# Designing a minibinder against Cx9C motif-containing protein 4

The surface this binder covers on Cx9C motif-containing protein 4 is mostly helical, mixing aliphatic and aromatic side chains with glutamines and charged residues. The 89-residue minibinder meets it mainly through its second and third helices. All structures and outcomes here are computed, not measured.

Target sequence: MPQKDPCQKQACEIQKCLQANNYLESKCQAVIQELRKCCARYPKGRSLVCSGFEKEEEEKLAMKSGSK

Starting binder: SNEIKELIKNIMEILAGFEKELKDEIEEFEKKIEEYAKKIEDSPEKEETFEELLRGAKKQLKIAAENGDVERMKNLIKLFITVINAMAN

A model of the two together, with the target as the first chain:
């Protein structure tokens, strides 16, 4: 099913970028940022590829809220 | 395959030195690697692609570990889990 994960395409682009760049992630920050943006669009648990980033987003939001 | 098992072993050896700093990340990574390795046992094409990923992960994690760059190791682990999840779809 091509629509199984809403951020699947962004994650696949990361894989392609890493393959092309000897797995040096610093060359792939633009596509990594696109995944982070995609993950921010969906509720927790909706996208499996986003699971590792969901905790990081919660921490960032809590820090911003706590600062004011 | 034997190559994938050896690569997994090598990666976990690199990470073992950072258990205090990266416990949760290492546990998740190991779980995802083992789950995917089992899922693709009958697919030589997927095994070849996964082997390539594991070689890249080993290389970059080894470099980060040699530099003591724990933040980079954490980011690499999260990134590799993301790619494994995409491959499993």
């Amino acid at each position: 099913m091509p629509q199984k994960d809403p951020c699947q395409k962004q994650a696949c682009e990361i894989q392609k970028c890493l393959q092309a760049n000897n797995y040096l992630e610093s060359k792939c920050q633009a596509v990594i940022q696109e995944l982070r943006k995609c993950c921010a669009r969906y509720p927790k648990g909706r996208s499996l590829v986003c699971s590792g980033f969901e905790k990081e987003e919660e921490e960032k939001l809590a820090m911003k809220s706590g600062s004011k | 395959s034997n190559e994938i098992k050896e690569l997994i072993k090598n990666i976990m050896e690199i990470l073992a030195g950072f258990e205090k700093e990266l416990k949760d990340e290492i546990e998740e990574f190991e779980k995802k690697i083992e789950e995917y390795a089992k899922k693709i046992e009958d697919s030589p094409e997927k095994e070849e692609t996964f082997e390539e990923l594991l070689r890249g992960a080993k290389k970059q994690l080894k470099i980060a570990a040699e530099n003591g760059d724990v933040e980079r190791m954490k980011n690499l682990i999260k990134l590799f889990i993301t790619v494994i999840n995409a491959m499993a779809n």

Each step alters the reference, the best design so far, beginning with the starting binder. Replacements always refer to binder residues.

## Step 1: E28K/V83E

Binder Glu28, in helix 1, grazes target Ser51, while Val83, in helix 3, rests against target Gln15. With E28K/V83E, would you predict a stronger or weaker binder?

Prediction: Neither; it is comparable, and the reference stays. Lys28 and Glu83 hydrogen-bond to the target backbone at Ser51 and Gln15, respectively. Packing lost at binder positions 85 to 87 may offset these gains.

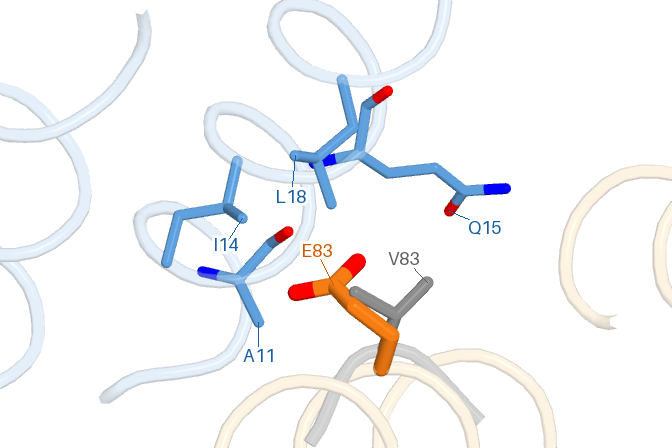
V83E beside target Ala11, Ile14, Gln15 and Leu18, with the old side chain gray, the new one orange and target residues blue. Each close-up shows one of several predicted models, with close polar atoms joined by dashes; the description keeps to bonds found in a majority of the models.

## Step 2: L76I/K78R

In binder helix 3, Leu76 lies against target Glu25 and Lys78 forms a salt bridge with target Glu56. True or false: L76I/K78R is predicted to outperform the reference.

Prediction: True, and it becomes the reference. Ile76 only brushes target Glu25, while Arg78 lies along target Gly52 and Lys55 and pairs with Glu59. Binder Phe80 also gains contact with target Tyr23. Arginine's longer reach may help, but neither replacement can be credited alone.

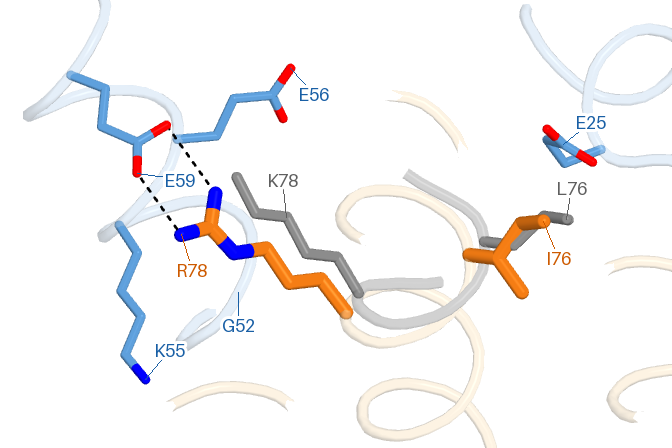
L76I/K78R with target Glu25, Gly52, Lys55, Glu56 and Glu59.

## Step 3: D24E

Binder Asp24, in helix 1, has no lasting contact with the target. Does D24E hurt predicted binding?

Prediction: No, binding is essentially unchanged, and the reference stays. The longer Glu24 forms a salt bridge with target Lys55, perhaps gaining no more than it costs to shed water from both charges.

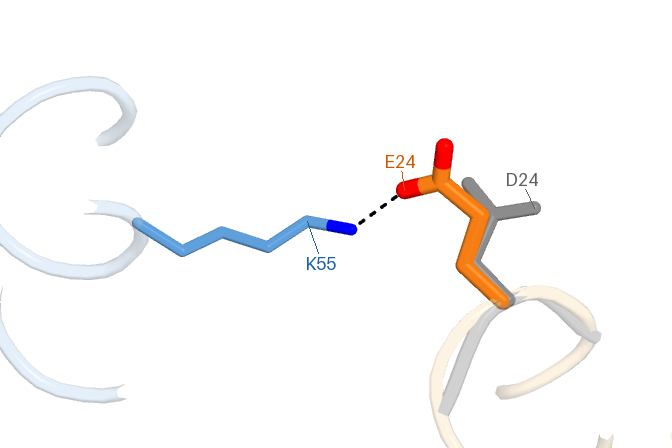
D24E with target Lys55.

## Step 4: N85I

Binder Asn85, in helix 3, touches target Leu48 and Val49 and hydrogen-bonds to the Leu48 backbone. Categorise the expected effect of N85I: affinity-enhancing, affinity-reducing or affinity-neutral?

Prediction: Affinity-enhancing, and it is carried forward. Ile85 keeps both neighbours without the hydrogen bond, and binder Glu28 loses a salt bridge to target Lys55. A branched hydrocarbon probably suits this nonpolar patch better than an amide does.

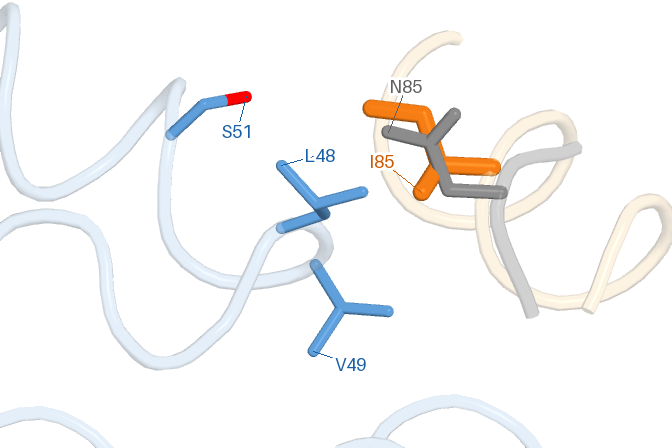
N85I with target Leu48, Val49 and Ser51.

## Step 5: L53R/R72A

Binder Leu53, in helix 2, leans on target Tyr23, and Arg72, in helix 3, forms a salt bridge with target Glu25. How does L53R/R72A alter the modelled interaction?

Prediction: It is greatly diminished, and the reference stays. No reliable bound arrangement emerges, so new contacts cannot be described. Charging a nonpolar contact and removing a salt bridge could both contribute.

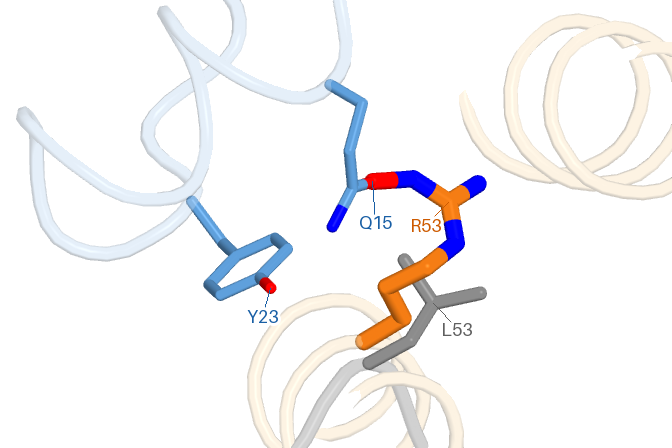
L53R with target Gln15 and Tyr23.

## Step 6: R78E/F80L

Binder Arg78 touches target Lys55 and pairs with Glu59. Nearby in helix 3, binder Phe80 sits against target Leu18 and Tyr23. Could you say whether R78E/F80L is favourable for predicted binding?

Prediction: No, it is highly unfavourable and is dropped. Glu78 touches target Phe53 but sits near the negative Glu56. Leu80 keeps target Tyr23, adding a hydrogen bond from its own backbone, but loses Leu18. Charge repulsion and reduced packing are both plausible causes.

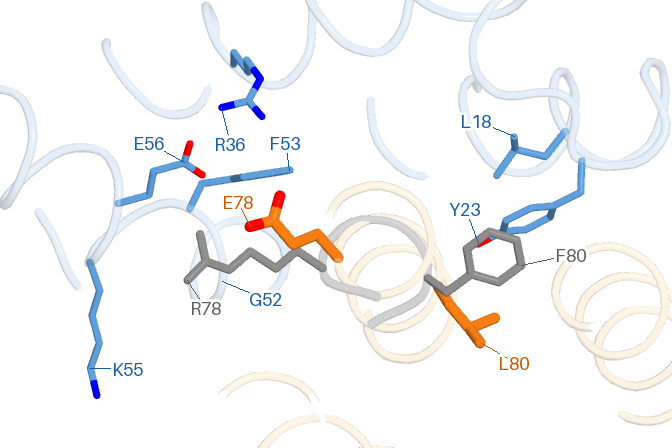
R78E/F80L with target residues including Leu18, Tyr23, Phe53 and Glu56.

## Step 7: N89K

Asn89, the binder's last residue, touches and hydrogen-bonds to target Gln8. With N89K, would you expect a stronger or weaker binder?

Prediction: Weaker, so Asn89 stays. Lys89 still touches target Gln8, but the hydrogen bond disappears. A short amide, able both to donate and to accept hydrogen bonds, probably partners glutamine better.

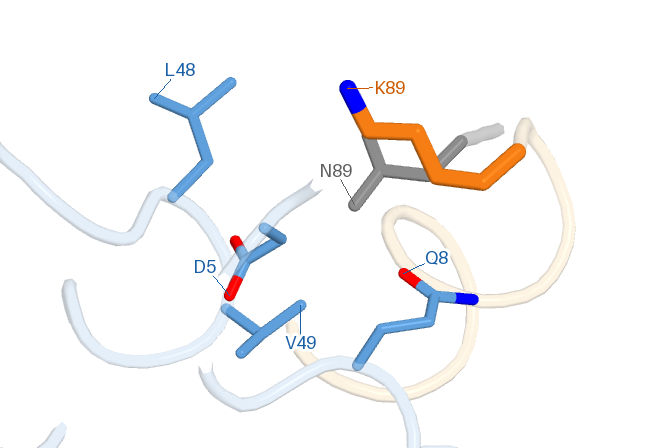
N89K with target Asp5, Gln8, Leu48 and Val49.

## Step 8: Q60G/N89Y

Binder Gln60, in helix 2, hydrogen-bonds to the backbone of target Asn22 and touches Tyr23 and Leu24. Binder Asn89 bonds to target Gln8. True or false: Q60G/N89Y is expected to outperform the reference.

Prediction: False, it falls far short and is dropped. Gly60 has no lasting target contact, and Tyr89 only skims target Gln8 and Leu48. Losing both hydrogen bonds probably matters, and glycine may also loosen the helix.

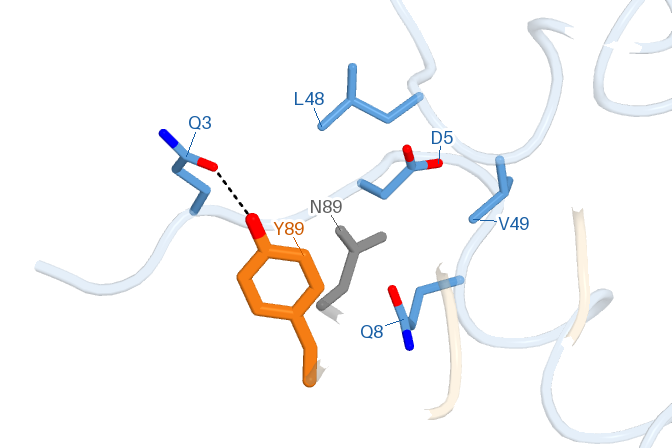
N89Y with target residues including Gln8, Leu48 and Val49.

## Step 9: L53F/I85A

Binder Leu53 contacts target Tyr23, while Ile85 covers target Leu48 and Val49. Does L53F/I85A hurt modelled binding?

Prediction: Yes, it hurts, and the reference stays. Phe53 makes only glancing contact with target Tyr23, and Ala85 retains target Val49 alone. Thinner packing at either site could explain the decline.

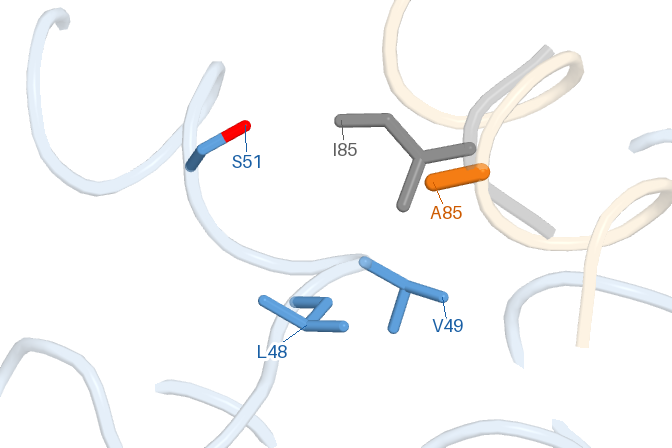
I85A with target Leu48, Val49 and Ser51.

## Step 10: E52L/R78Y

Binder Glu52, in helix 2, brushes target Gln19 and Tyr23, while Arg78 meets target Lys55 and Glu59. Is E52L/R78Y predicted to be affinity-enhancing, affinity-reducing or affinity-neutral?

Prediction: Affinity-reducing, so it is dropped. Leu52 grazes target Gln19. Tyr78 lies on target Gly52 and Glu56 without the Glu59 salt bridge, though binder Glu28 regains its bridge to target Lys55. These contacts offer no clear cause.

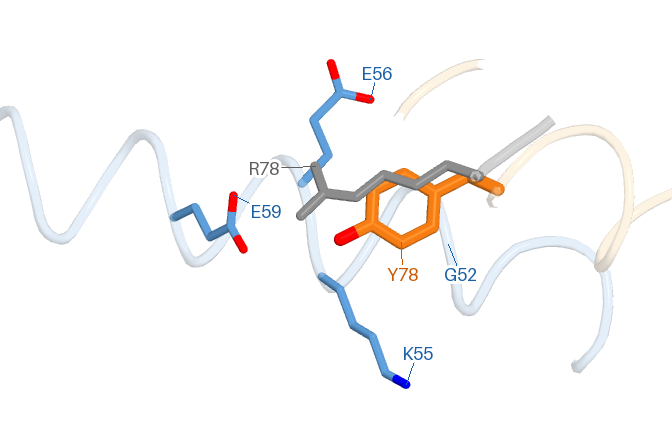
R78Y with target Gly52, Lys55, Glu56 and Glu59.

## Step 11: L53F/F80V

Binder Leu53 and Phe80 both touch target Tyr23, and Phe80 also reaches target Leu18. How does L53F/F80V alter the computed interaction?

Prediction: It is greatly diminished, and the reference stays. Phe53 spreads across target Gln15, Leu18, Gln19 and Tyr23, but Val80 holds no steady contact. Binder Gln60 loses its hydrogen bond, and Arg72 trades its salt bridge for a hydrogen bond to the backbone of target Asn22. Relocating the aromatic ring seems to unsettle this region.

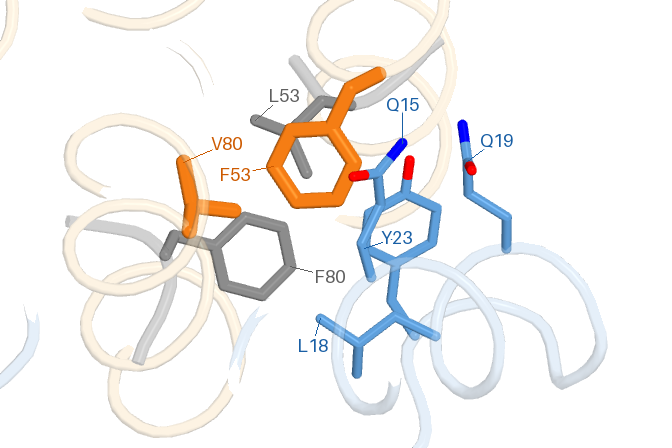
L53F/F80V with target Gln15, Leu18, Gln19 and Tyr23.

## Step 12: E25Q/R78M

The binder's own Glu25, in helix 1, lies near the like charge of target Glu59. Binder Arg78 pairs with that same Glu59 and touches target Lys55. Could you say whether E25Q/R78M favours predicted binding?

Prediction: Yes, it is favourable and becomes the reference. Neutral Gln25 brushes target Glu59, and Met78 settles against target Gly52 and Phe53. Relieved repulsion and nonpolar packing may outweigh the lost salt bridge, though their shares cannot be separated.

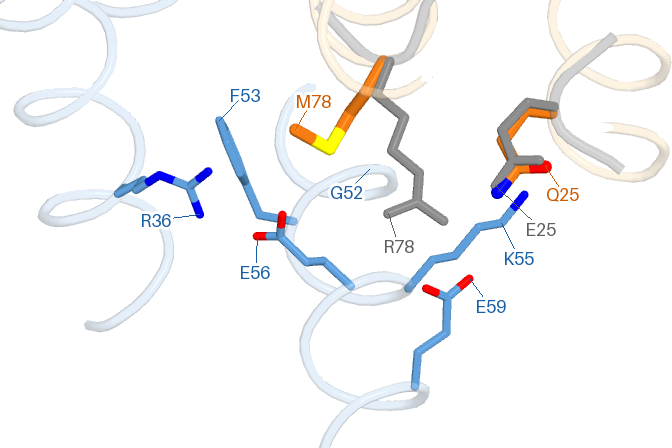
E25Q/R78M with target residues including Gly52, Phe53, Lys55 and Glu59.

## Step 13: E52L/I85S

Binder Glu52 now rests on target Tyr23, and Ile85 on target Leu48 and Val49. With E52L/I85S, would you predict a stronger or weaker binder?

Prediction: Much weaker, so the reference stays. Leu52 shifts to target Gln19, and Ser85 keeps only target Val49. Small, polar serine probably covers the nonpolar patch poorly, although Leu52 may share the blame.

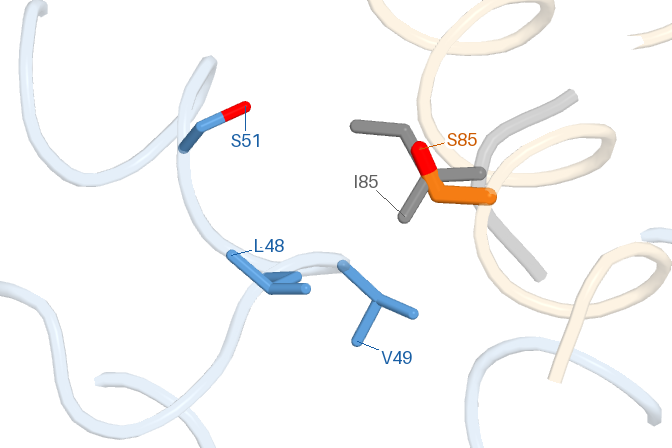
I85S with target Leu48, Val49 and Ser51.

## Step 14: L53M/R72P

Binder Leu53 touches target Tyr23, and Arg72 lies against target Glu25 in a salt bridge. True or false: L53M/R72P is predicted to outperform the reference.

Prediction: False, it underperforms by a wide margin and is dropped. Met53 keeps target Tyr23, but Pro72 loses hold of the target, and binder Glu52, Ile76 and Met78 all lose packing. The missing salt bridge and proline's tendency to disturb helices are likely contributors.

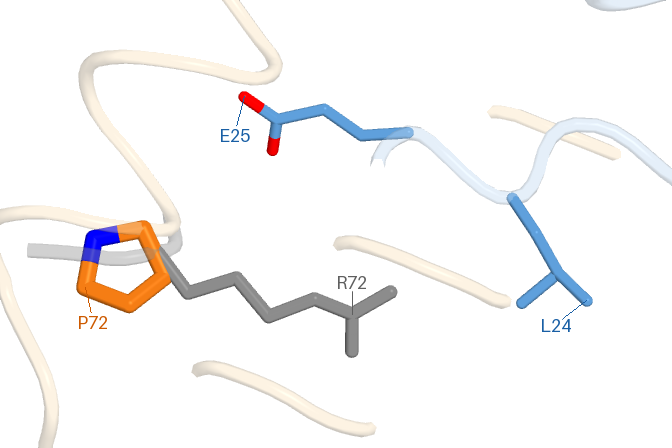
R72P with target Leu24 and Glu25.

## Step 15: I85N

Binder Ile85 sits against target Leu48 and Val49. Does I85N hurt computed binding?

Prediction: Yes, it hurts, and Ile85 stays. Asn85 touches both residues and restores the hydrogen bond to the target Leu48 backbone, while binder Ile76 loses its packing against target Glu25. As in step 4, nonpolar coverage appears worth more than this bond.

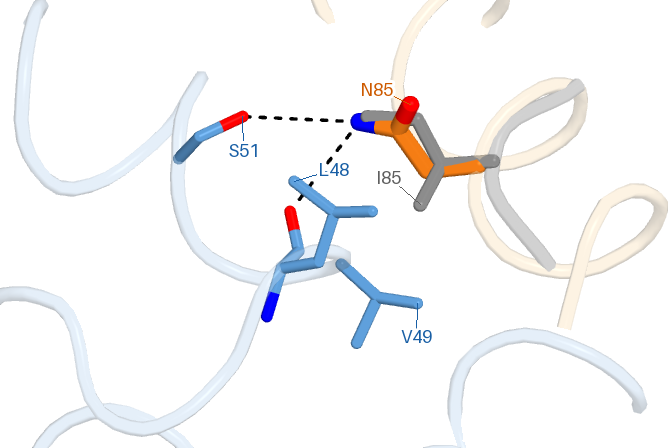
I85N with target Leu48, Val49 and Ser51.

## Step 16: M87S

Binder Met87, late in helix 3, lies against target Gln15. Would you expect M87S to be affinity-enhancing, affinity-reducing or affinity-neutral?

Prediction: Strongly affinity-reducing, so Met87 stays. Ser87 hydrogen-bonds to target Gln15 instead of covering it, and binder Ile76 loses its packing against target Glu25. The new bond apparently cannot replace methionine's nonpolar bulk.

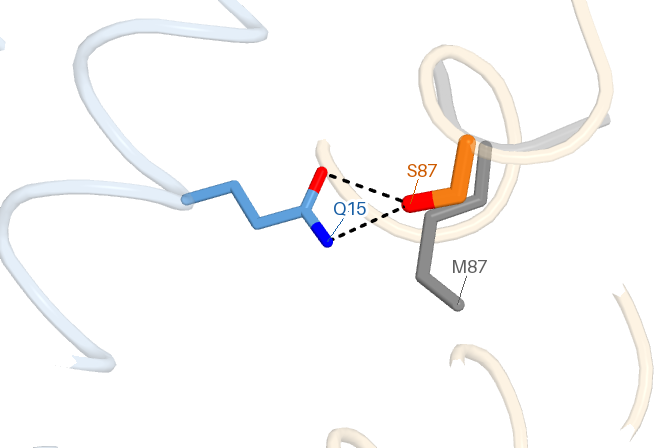
M87S with target Gln15.

## The final design

The best design comes from step 12. It carries E25Q/L76I/K78M/N85I relative to the start and is predicted to bind far better, with a confidently modelled interface.

Final binder: SNEIKELIKNIMEILAGFEKELKDQIEEFEKKIEEYAKKIEDSPEKEETFEELLRGAKKQLKIAAENGDVERMKNIIMLFITVIIAMAN

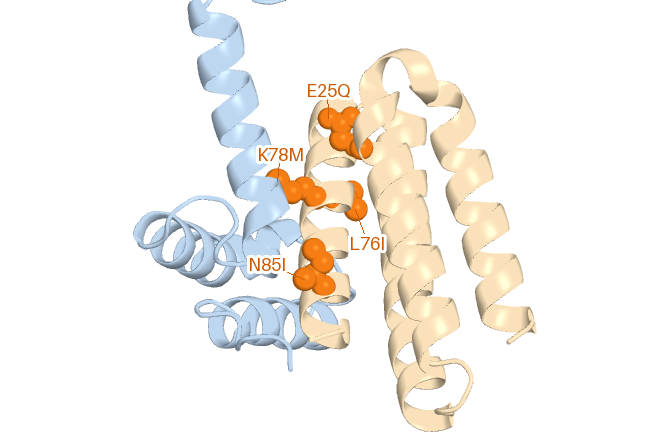
The final complex, with the target pale blue, the binder pale orange and side chains that differ from the start as orange spheres.

## What this target wants from a binder

The predictions favour a largely nonpolar face on binder helix 3. Leu79, never varied, sits among target Ile14, Leu18, Glu25 and Ile32. The clearest evidence supports sizeable hydrophobic side chains at binder position 85, against target Leu48 and Val49, and at 87, against target Gln15. Paired replacements also suggest aromatic Phe80 against target Leu18 and Tyr23, and Met78 against target Gly52 and Phe53, together with neutral binder Gln25.

Around this face, the predictions favour keeping binder Asn89 bonded to target Gln8. Less directly, they support binder Gln60 at the backbone of target Asn22, Arg72 at target Glu25 and Leu53 at target Tyr23.

They argue against shrinking the hydrophobic side chains or trading them for hydrogen bonds. More tentatively, they disfavour acidic groups near target Glu56 and Glu59, and glycine or proline at the binder's helical contacts.